# Edits to a minibinder against a Fis family transcriptional regulator

The target was a Fis family transcriptional regulator from Burkholderiaceae.

Target sequence: MSRSKNVSTAPLPSASPQFLQRPLDEKTATEMALAHHLTFAACKSWAGTTRLVSELVRMVYLTFYVQCEGYGDTEIAQFANAEAALETCILRAGDDETCRISPVESALVEPILQQADTQLFLAPRQALIEAYQRLDRFLRSSNESPLPQLSM

Starting binder sequence: MLSEEEIKEARKFFEEVAKPYLYFRRRAKGEYALELAEFFAEFILEVVRKNPELWEIFKEVAREHLPDFPDEFDEAFRRVLERR

The two are predicted to dock like this:
């Protein structure tokens, strides 16, 4: 009989410090990484939609926030370039649900996709959770971009 | 009816998505392999939802590039369709 096994109203054990300091399980990381690659491929093709391009924008911001937690070495300008490329694509689509990124735009996103893969397999859960919380706060805000301005 | 250029583009797309799927699939084991196949099947079904010609093109590409097709994907697609 151990009192440490009787978690009553407290948060689930999955929030323990040891659990939070380890990466995602392999299945979860794999599904998330695969989803990024499938979304990217669709956005480069006739199957692209504004919704899918917006998911790539979310990936860019999440990757940036995980880097803010200390995981990754992508230049800030590369995040800004990827953001601008995807925003340009969305503006080009206008009211059309079809939205296809160009070869130039895809080349700007590709480095972010590669860092996102590395982060999903290697970053601790805590860094990912912090990044998701920051993304959620950004999405609820009136701010237009979470990225720092590079000059002003 | 898809044009020849549309068919070429669809083949290229399905080849491009097959690569990351195969990369991760080779590392998956047991029920995780089936779950990954179902995840991919949901994506493919959404892409081909209103164009049966795309489904036939996918099947051609899968036979060429996915070594466990169709056995693995028949079960995965059946389970995804039952959920819809």
């Amino acid at each position: 009989m151990s009192r440490s096994k009787n978690v009553s109203t407290a948060p689930l054990p999955s929030a323990s410090p040891q659990f939070l300091q380890r990466p995602l399980d392999e299945k979860t990381a794999t599904e998330m990484a695969l989803a990024h690659h499938l979304t990217f491929a669709a956005c480069k093709s006739w199957a692209g939609t504004t919704r899918l391009v917006s998911e790539l924008v979310r990936m860019v911001y999440l990757t940036f926030y995980v880097q803010c937690e200390g995981y990754g070495d992508t230049e800030i300008a590369q995040f800004a370039n990827a953001e601008a490329a995807l925003e340009t694509c969305i503006l080009r689509a206008g009211d059309d649900e079809t939205c296809r990124i160009s070869p130039v735009e895809s080349a700007l996103v590709e480095p972010i996709l590669q860092q996102a893969d590395t982060q999903l397999f290697l970053a601790p859960r805590q860094a990912l959770i912090e990044a998701y919380q920051r993304l959620d706060r950004f999405l609820r805000s009136s701010n237009e971009s979470p990225l720092p301005q590079l000059s002003m | 009816m898809l044009s020849e250029e549309e068919i070429k583009e669809a083949r290229k797309f399905f080849e491009e998505v097959a690569k990351p799927y195969l990369y991760f699939r080779r590392r998956a084991k047991g029920e995780y392999a089936l779950e990954l196949a179902e995840f991919f099947a949901e994506f493919i079904l959404e892409v081909v939802r209103k164009n049966p010609e795309l489904w036939e093109i996918f099947k051609e590409v899968a036979r060429e590039h996915l070594p466990d097709f169709p056995d693995e994907f028949d079960e995965a697609f059946r389970r995804v369709l039952e959920r819809r």

All structures and changes in binding described here were predicted by computation, and none was checked by experiment.

The first design, E9L/L36M/F43H, was a far poorer predicted binder than the starting sequence. In the binder's first helix, Glu9 had lain against target Trp46 and formed a salt bridge with target Arg100, whereas leucine only grazed them. In its second helix, Met36 kept target Thr30 but lost Leu34, and His43 kept target Leu38 but lost Ala42. Any of these losses could have mattered, and the starting sequence remained the parent sequence for the next edit.

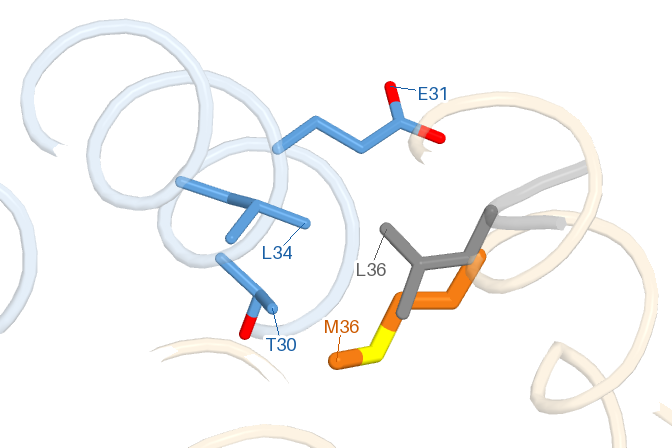
The L36M edit beside target Thr30, Glu31 and Leu34, with the old side chain gray, the new one orange and target residues blue. Dashes in these pictures mark polar contacts in a single prediction; only those that persist from model to model count as bonds in the text.

V47T left computed binding about level and was not kept. Binder Val47, in the second helix, had only brushed target Trp46 and Ala47, and the similarly sized threonine still brushed Trp46. So light a contact probably made the added hydroxyl easy to tolerate.

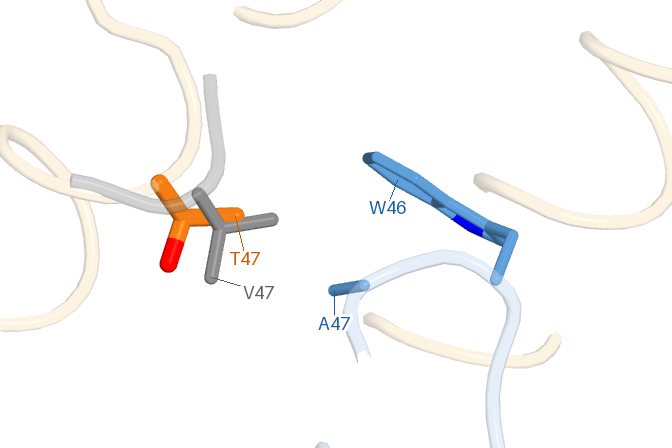
The V47T edit with target Trp46 and Ala47.

With F43D, computed binding went down sharply. The binder's phenylalanine had spanned target Leu38 and Ala42, but aspartate reached only Leu38, and binder Leu36 also lost target Leu34. A short, charged side chain was probably a poor match for this nonpolar patch, where it would shed water without finding a partner.

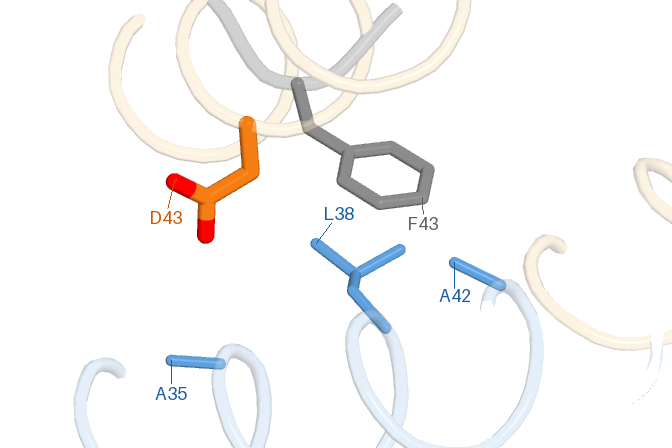
The F43D edit near target Ala35, Leu38 and Ala42.

F43M also came out far behind in the prediction. Methionine touched target Leu34, Ala35 and Leu38 but gave up Ala42, while binder Leu36 and Phe39 lost target Leu34 and Ala35, respectively. Hydrophobicity alone was apparently insufficient: a flexible chain did not stand in for the broad, rigid ring.

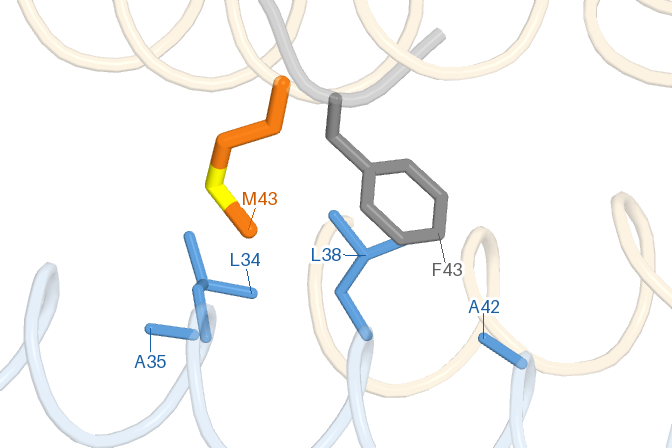
The F43M edit among target Leu34, Ala35, Leu38 and Ala42.

The design E9P/F13K/F43H was a much poorer predicted binder. It could not be placed reliably on the target, so its new contacts were unknown. Binder Phe13 had covered target Ala41, Ala42 and Ser45. Putting a charge there, introducing a helix-disrupting proline and replacing Phe43 were all plausible liabilities, but their effects could not be separated.

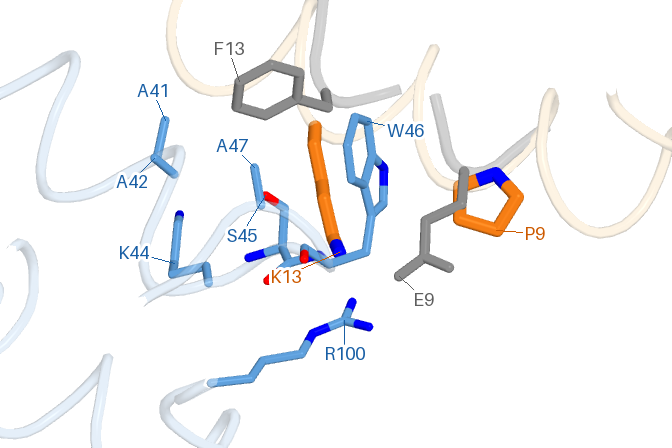
The F13K and E9P edits, laid onto the parent sequence's pose, with target Ala41, Ala42, Ser45, Trp46 and Arg100.

E38I came out ahead in the prediction and became the parent sequence. Neither glutamate nor isoleucine at this position in the binder's second helix made lasting contact with the target. Elsewhere, binder Phe24 gained target His37 and binder Tyr32 gained target Glu26, while binder Pro20 lost target Leu34. The benefit may have been indirect, as the contacts offered no clear explanation.

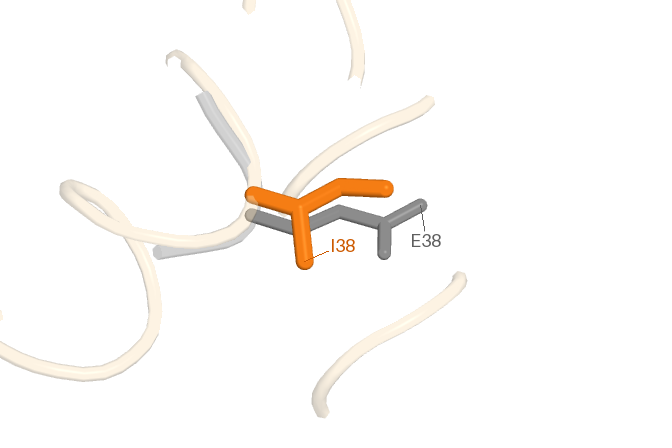
The E38I edit, with no target residue near enough to be drawn.

Computed binding went up again with P20L, which was carried forward. Like proline, leucine rested on target His37. Binder Arg27 gained contact with target Phe121, and binder Tyr32 gained a hydrogen bond to the backbone of target Lys27, although binder Phe24 and Leu36 lost target Phe121 and Leu34, respectively. Proline lacks the amide hydrogen needed for regular helical bonding, so replacing it may have let the first helix settle more favorably.

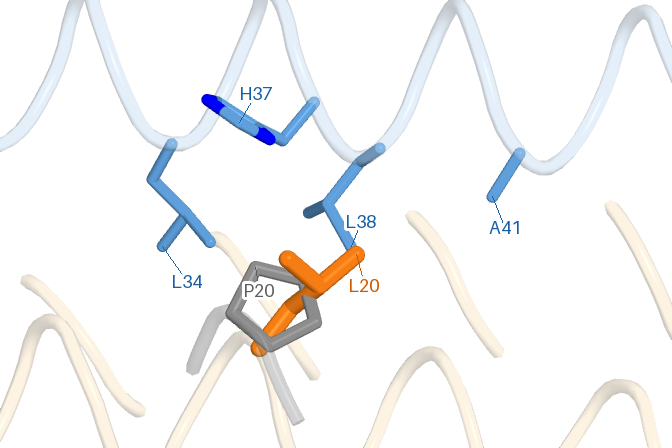
The P20L edit with target Leu34, His37, Leu38 and Ala41.

E9D/F43L/R49K fell far behind the parent sequence in the prediction. Binder Asp9 retained target Trp46 and the salt bridge to Arg100, and binder loop position 49 had no persistent contact before or after. Leu43 kept target Leu38 but lost Ala42, and binder Tyr32 lost its hydrogen bonds to target Thr30 and the backbone of Glu26 and Lys27. The earlier single edits at position 43 made F43L a likely contributor, though it was not isolated.

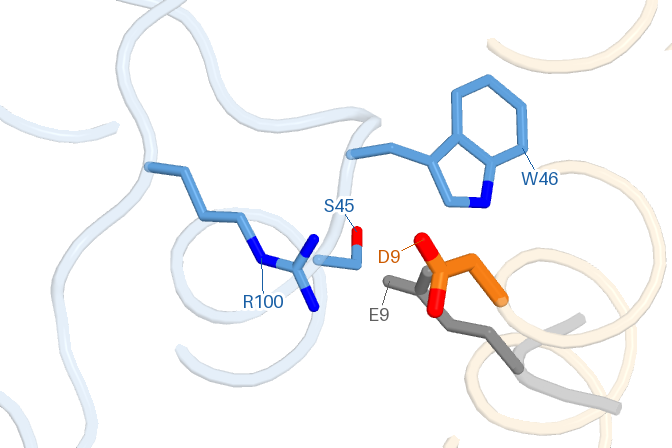
The E9D edit beside target Ser45, Trp46 and Arg100.

E9D/Y21V/R27N likewise gave a far poorer predicted binder. Here binder Asp9 kept its salt bridge to target Arg100 but left Trp46. Farther along the first helix, Val21 lacked tyrosine's faint contact with target Leu34, and Asn27 lacked arginine's contact with target Phe121. Binder Phe40 also lost target Leu38. Each edit shortened a side chain, suggesting a loss of reach without showing which mattered most.

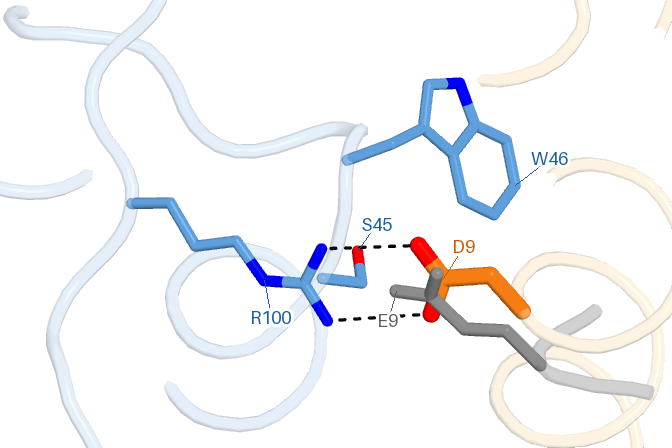
The E9D edit in this design, with target Ser45, Trp46 and Arg100.

L22R/A28I/Y32D was a better predicted binder, and all three edits entered the parent sequence. Binder position 22 stayed off the target. In the binder's loop, Ile28 reached target Lys27 and Thr30, where alanine had made no stable contact. Asp32 gave up tyrosine's hydrogen bonds and its contact with target Thr30 but stayed against Lys27, whose positive charge may have suited it. Binder Arg27 also gained target Glu26, and binder Leu36 gained target Glu31 and Leu34. The added packing plausibly outweighed the lost hydrogen bonds, although no single edit could be credited.

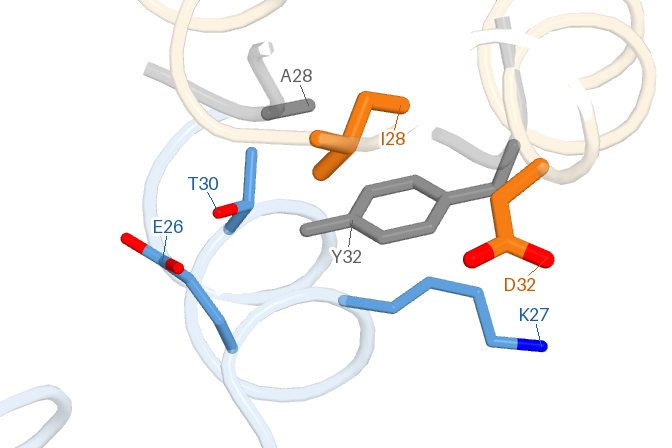
The Y32D and A28I edits with target Glu26, Lys27 and Thr30.

L20R made little difference to computed binding and was set aside. Arginine preserved leucine's contact with target His37 and added a hydrogen bond to it, but also brought a positive charge near target Lys44. The new bond and the repulsion may have roughly cancelled.

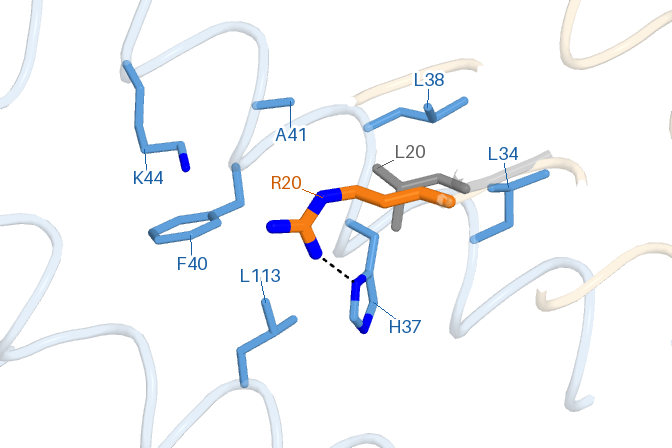
The L20R edit amid target residues including Leu34, His37, Leu38, Ala41 and Lys44.

For V17W/L36I/F39M, computed binding went down steeply. Binder Val17 had sat against target Leu38, whereas the much larger tryptophan found no consistent contact. In the second helix, Ile36 kept target Leu34 but lost Glu31, and Met39 exchanged target Leu38 for Glu31. Binder Phe13 also lost target Ala42, and binder Arg27 lost its salt bridge to target Glu26. Disturbed packing around target Leu38 was a reasonable explanation, with the share of each edit unknown.

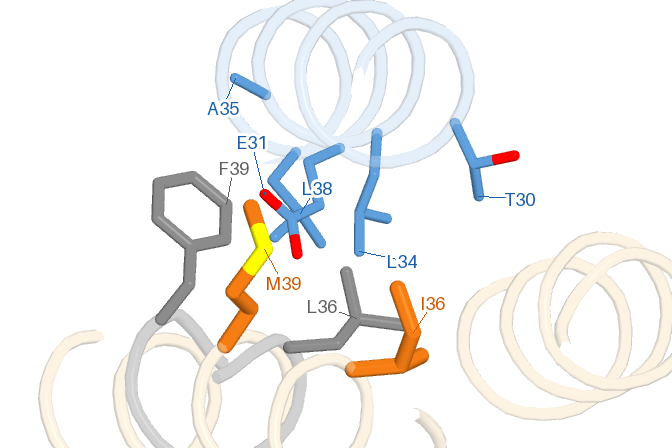
The F39M and L36I edits facing target Thr30, Glu31, Leu34, Ala35 and Leu38.

E35S came out about even in the prediction and was not retained. Glu35, in the binder's second helix, had formed a salt bridge with target Lys27 while lying near the like charge of target Glu31. Serine gave up the bridge and hydrogen-bonded to Glu31 instead. Removing an attraction together with a repulsion probably left little net change.

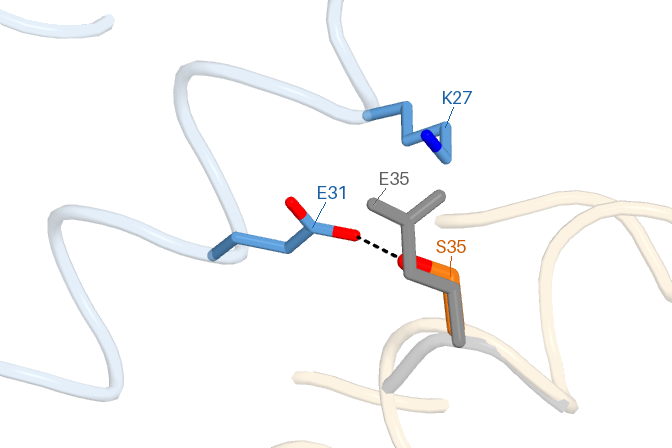
The E35S edit with target Lys27 and Glu31.

Computed binding also held steady with D32E, so Asp32 stayed. Both acidic side chains lay against target Lys27, and the extra methylene group appeared to matter little.

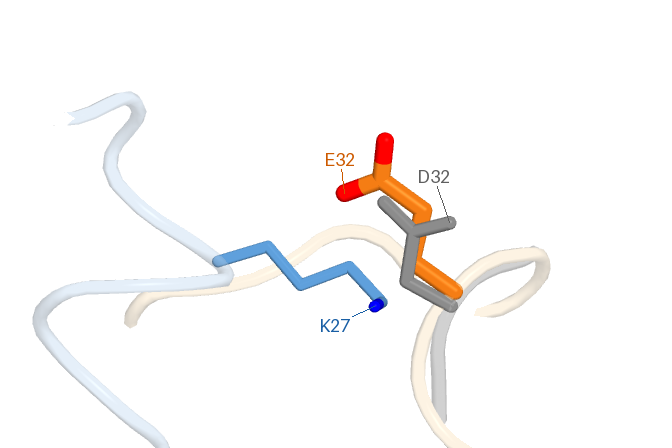
The D32E edit next to target Lys27.

The F43Y design was about as good a predicted binder as the parent sequence and did not replace it. Tyrosine kept both target Leu38 and Ala42 and added a hydrogen bond to the Leu38 backbone, while binder Arg27 and Val47 lost packing against target Glu26 and Trp46, respectively. This supported the inference that position 43 needed a six-membered aromatic ring reaching Ala42, with the hydroxyl bringing no net gain.

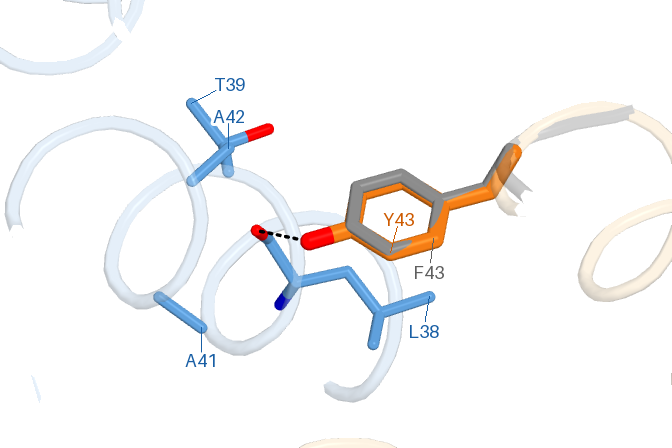
The F43Y edit beside target Leu38, Thr39, Ala41 and Ala42.

V17I/F24H/F39V finished roughly level in the prediction and was not adopted. Binder Ile17 still met target Leu38. His24 kept target Thr30, Ala33, Leu34 and His37 but lost Phe121, and Val39 kept target Leu34 and Ala35 but lost Leu38. Binder Glu9 traded its packing on target Trp46 and its salt bridge to Arg100 for a backbone hydrogen bond with Trp46. New contacts from binder Leu20 to target Leu38 and from binder Phe13 to target Ala47 may have offset the losses.

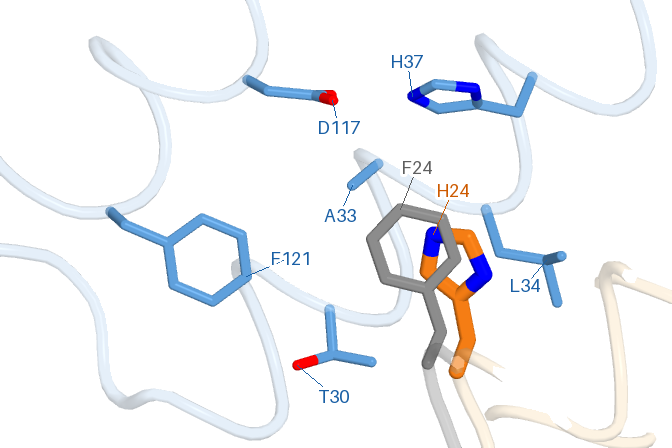
The F24H edit with target Thr30, Ala33, Leu34, His37, Asp117 and Phe121.

The best design overall carried P20L/L22R/A28I/Y32D/E38I. It was a far better predicted binder than the starting sequence, and its interface was modelled with confidence.

Final binder sequence: MLSEEEIKEARKFFEEVAKLYRYFRRRIKGEDALELAIFFAEFILEVVRKNPELWEIFKEVAREHLPDFPDEFDEAFRRVLERR

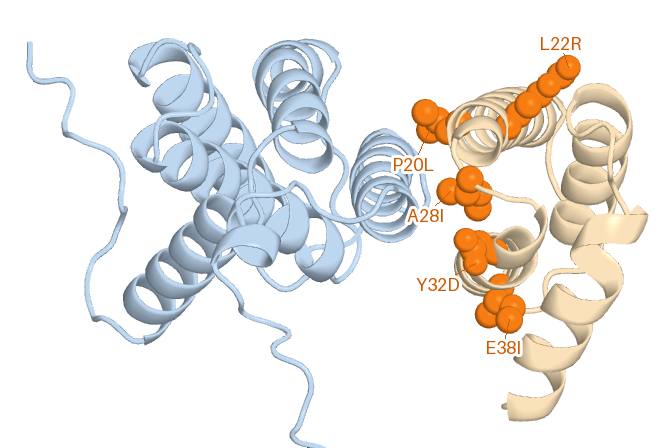
The whole final complex, with the target pale blue, the binder pale orange and the side chains that differ from the start as orange spheres.

The predictions favored a binder that covered the target's nonpolar stripe of Leu34, Ala35, Leu38, Ala41 and Ala42 with well-fitted hydrophobic side chains, here Phe13, Val17, Phe24, Leu36, Phe39, Phe40 and Phe43. The clearest preference was at binder position 43, where phenylalanine or tyrosine spanned target Leu38 and Ala42. Binder positions 17, 24 and 39 had some latitude, accepting isoleucine, histidine and valine together. At one end of the stripe, binder Glu9, Ala10, Phe13, Val47 and Leu54 gathered around target Trp46. At the other, the favored combination set a hydrophobic residue at binder position 28 and an acidic one at 32 against target Lys27.

The predictions also favored leucine or arginine over proline at binder position 20, and isoleucine over glutamate at position 38, outside the direct contacts. Around the rim, modelled salt bridges joined binder Glu9, Glu16, Arg27, Glu35 and Arg49 to target Arg100, Lys44, Glu26, Lys27 and Glu97, respectively, though those from Glu9 and Glu35 could be traded for other contacts. The edits most clearly to avoid were aspartate and methionine at binder position 43. Histidine or leucine there, proline at 9, lysine at 13, tryptophan at 17 and shortened side chains along the first helix were also suspect, but appeared only in combinations.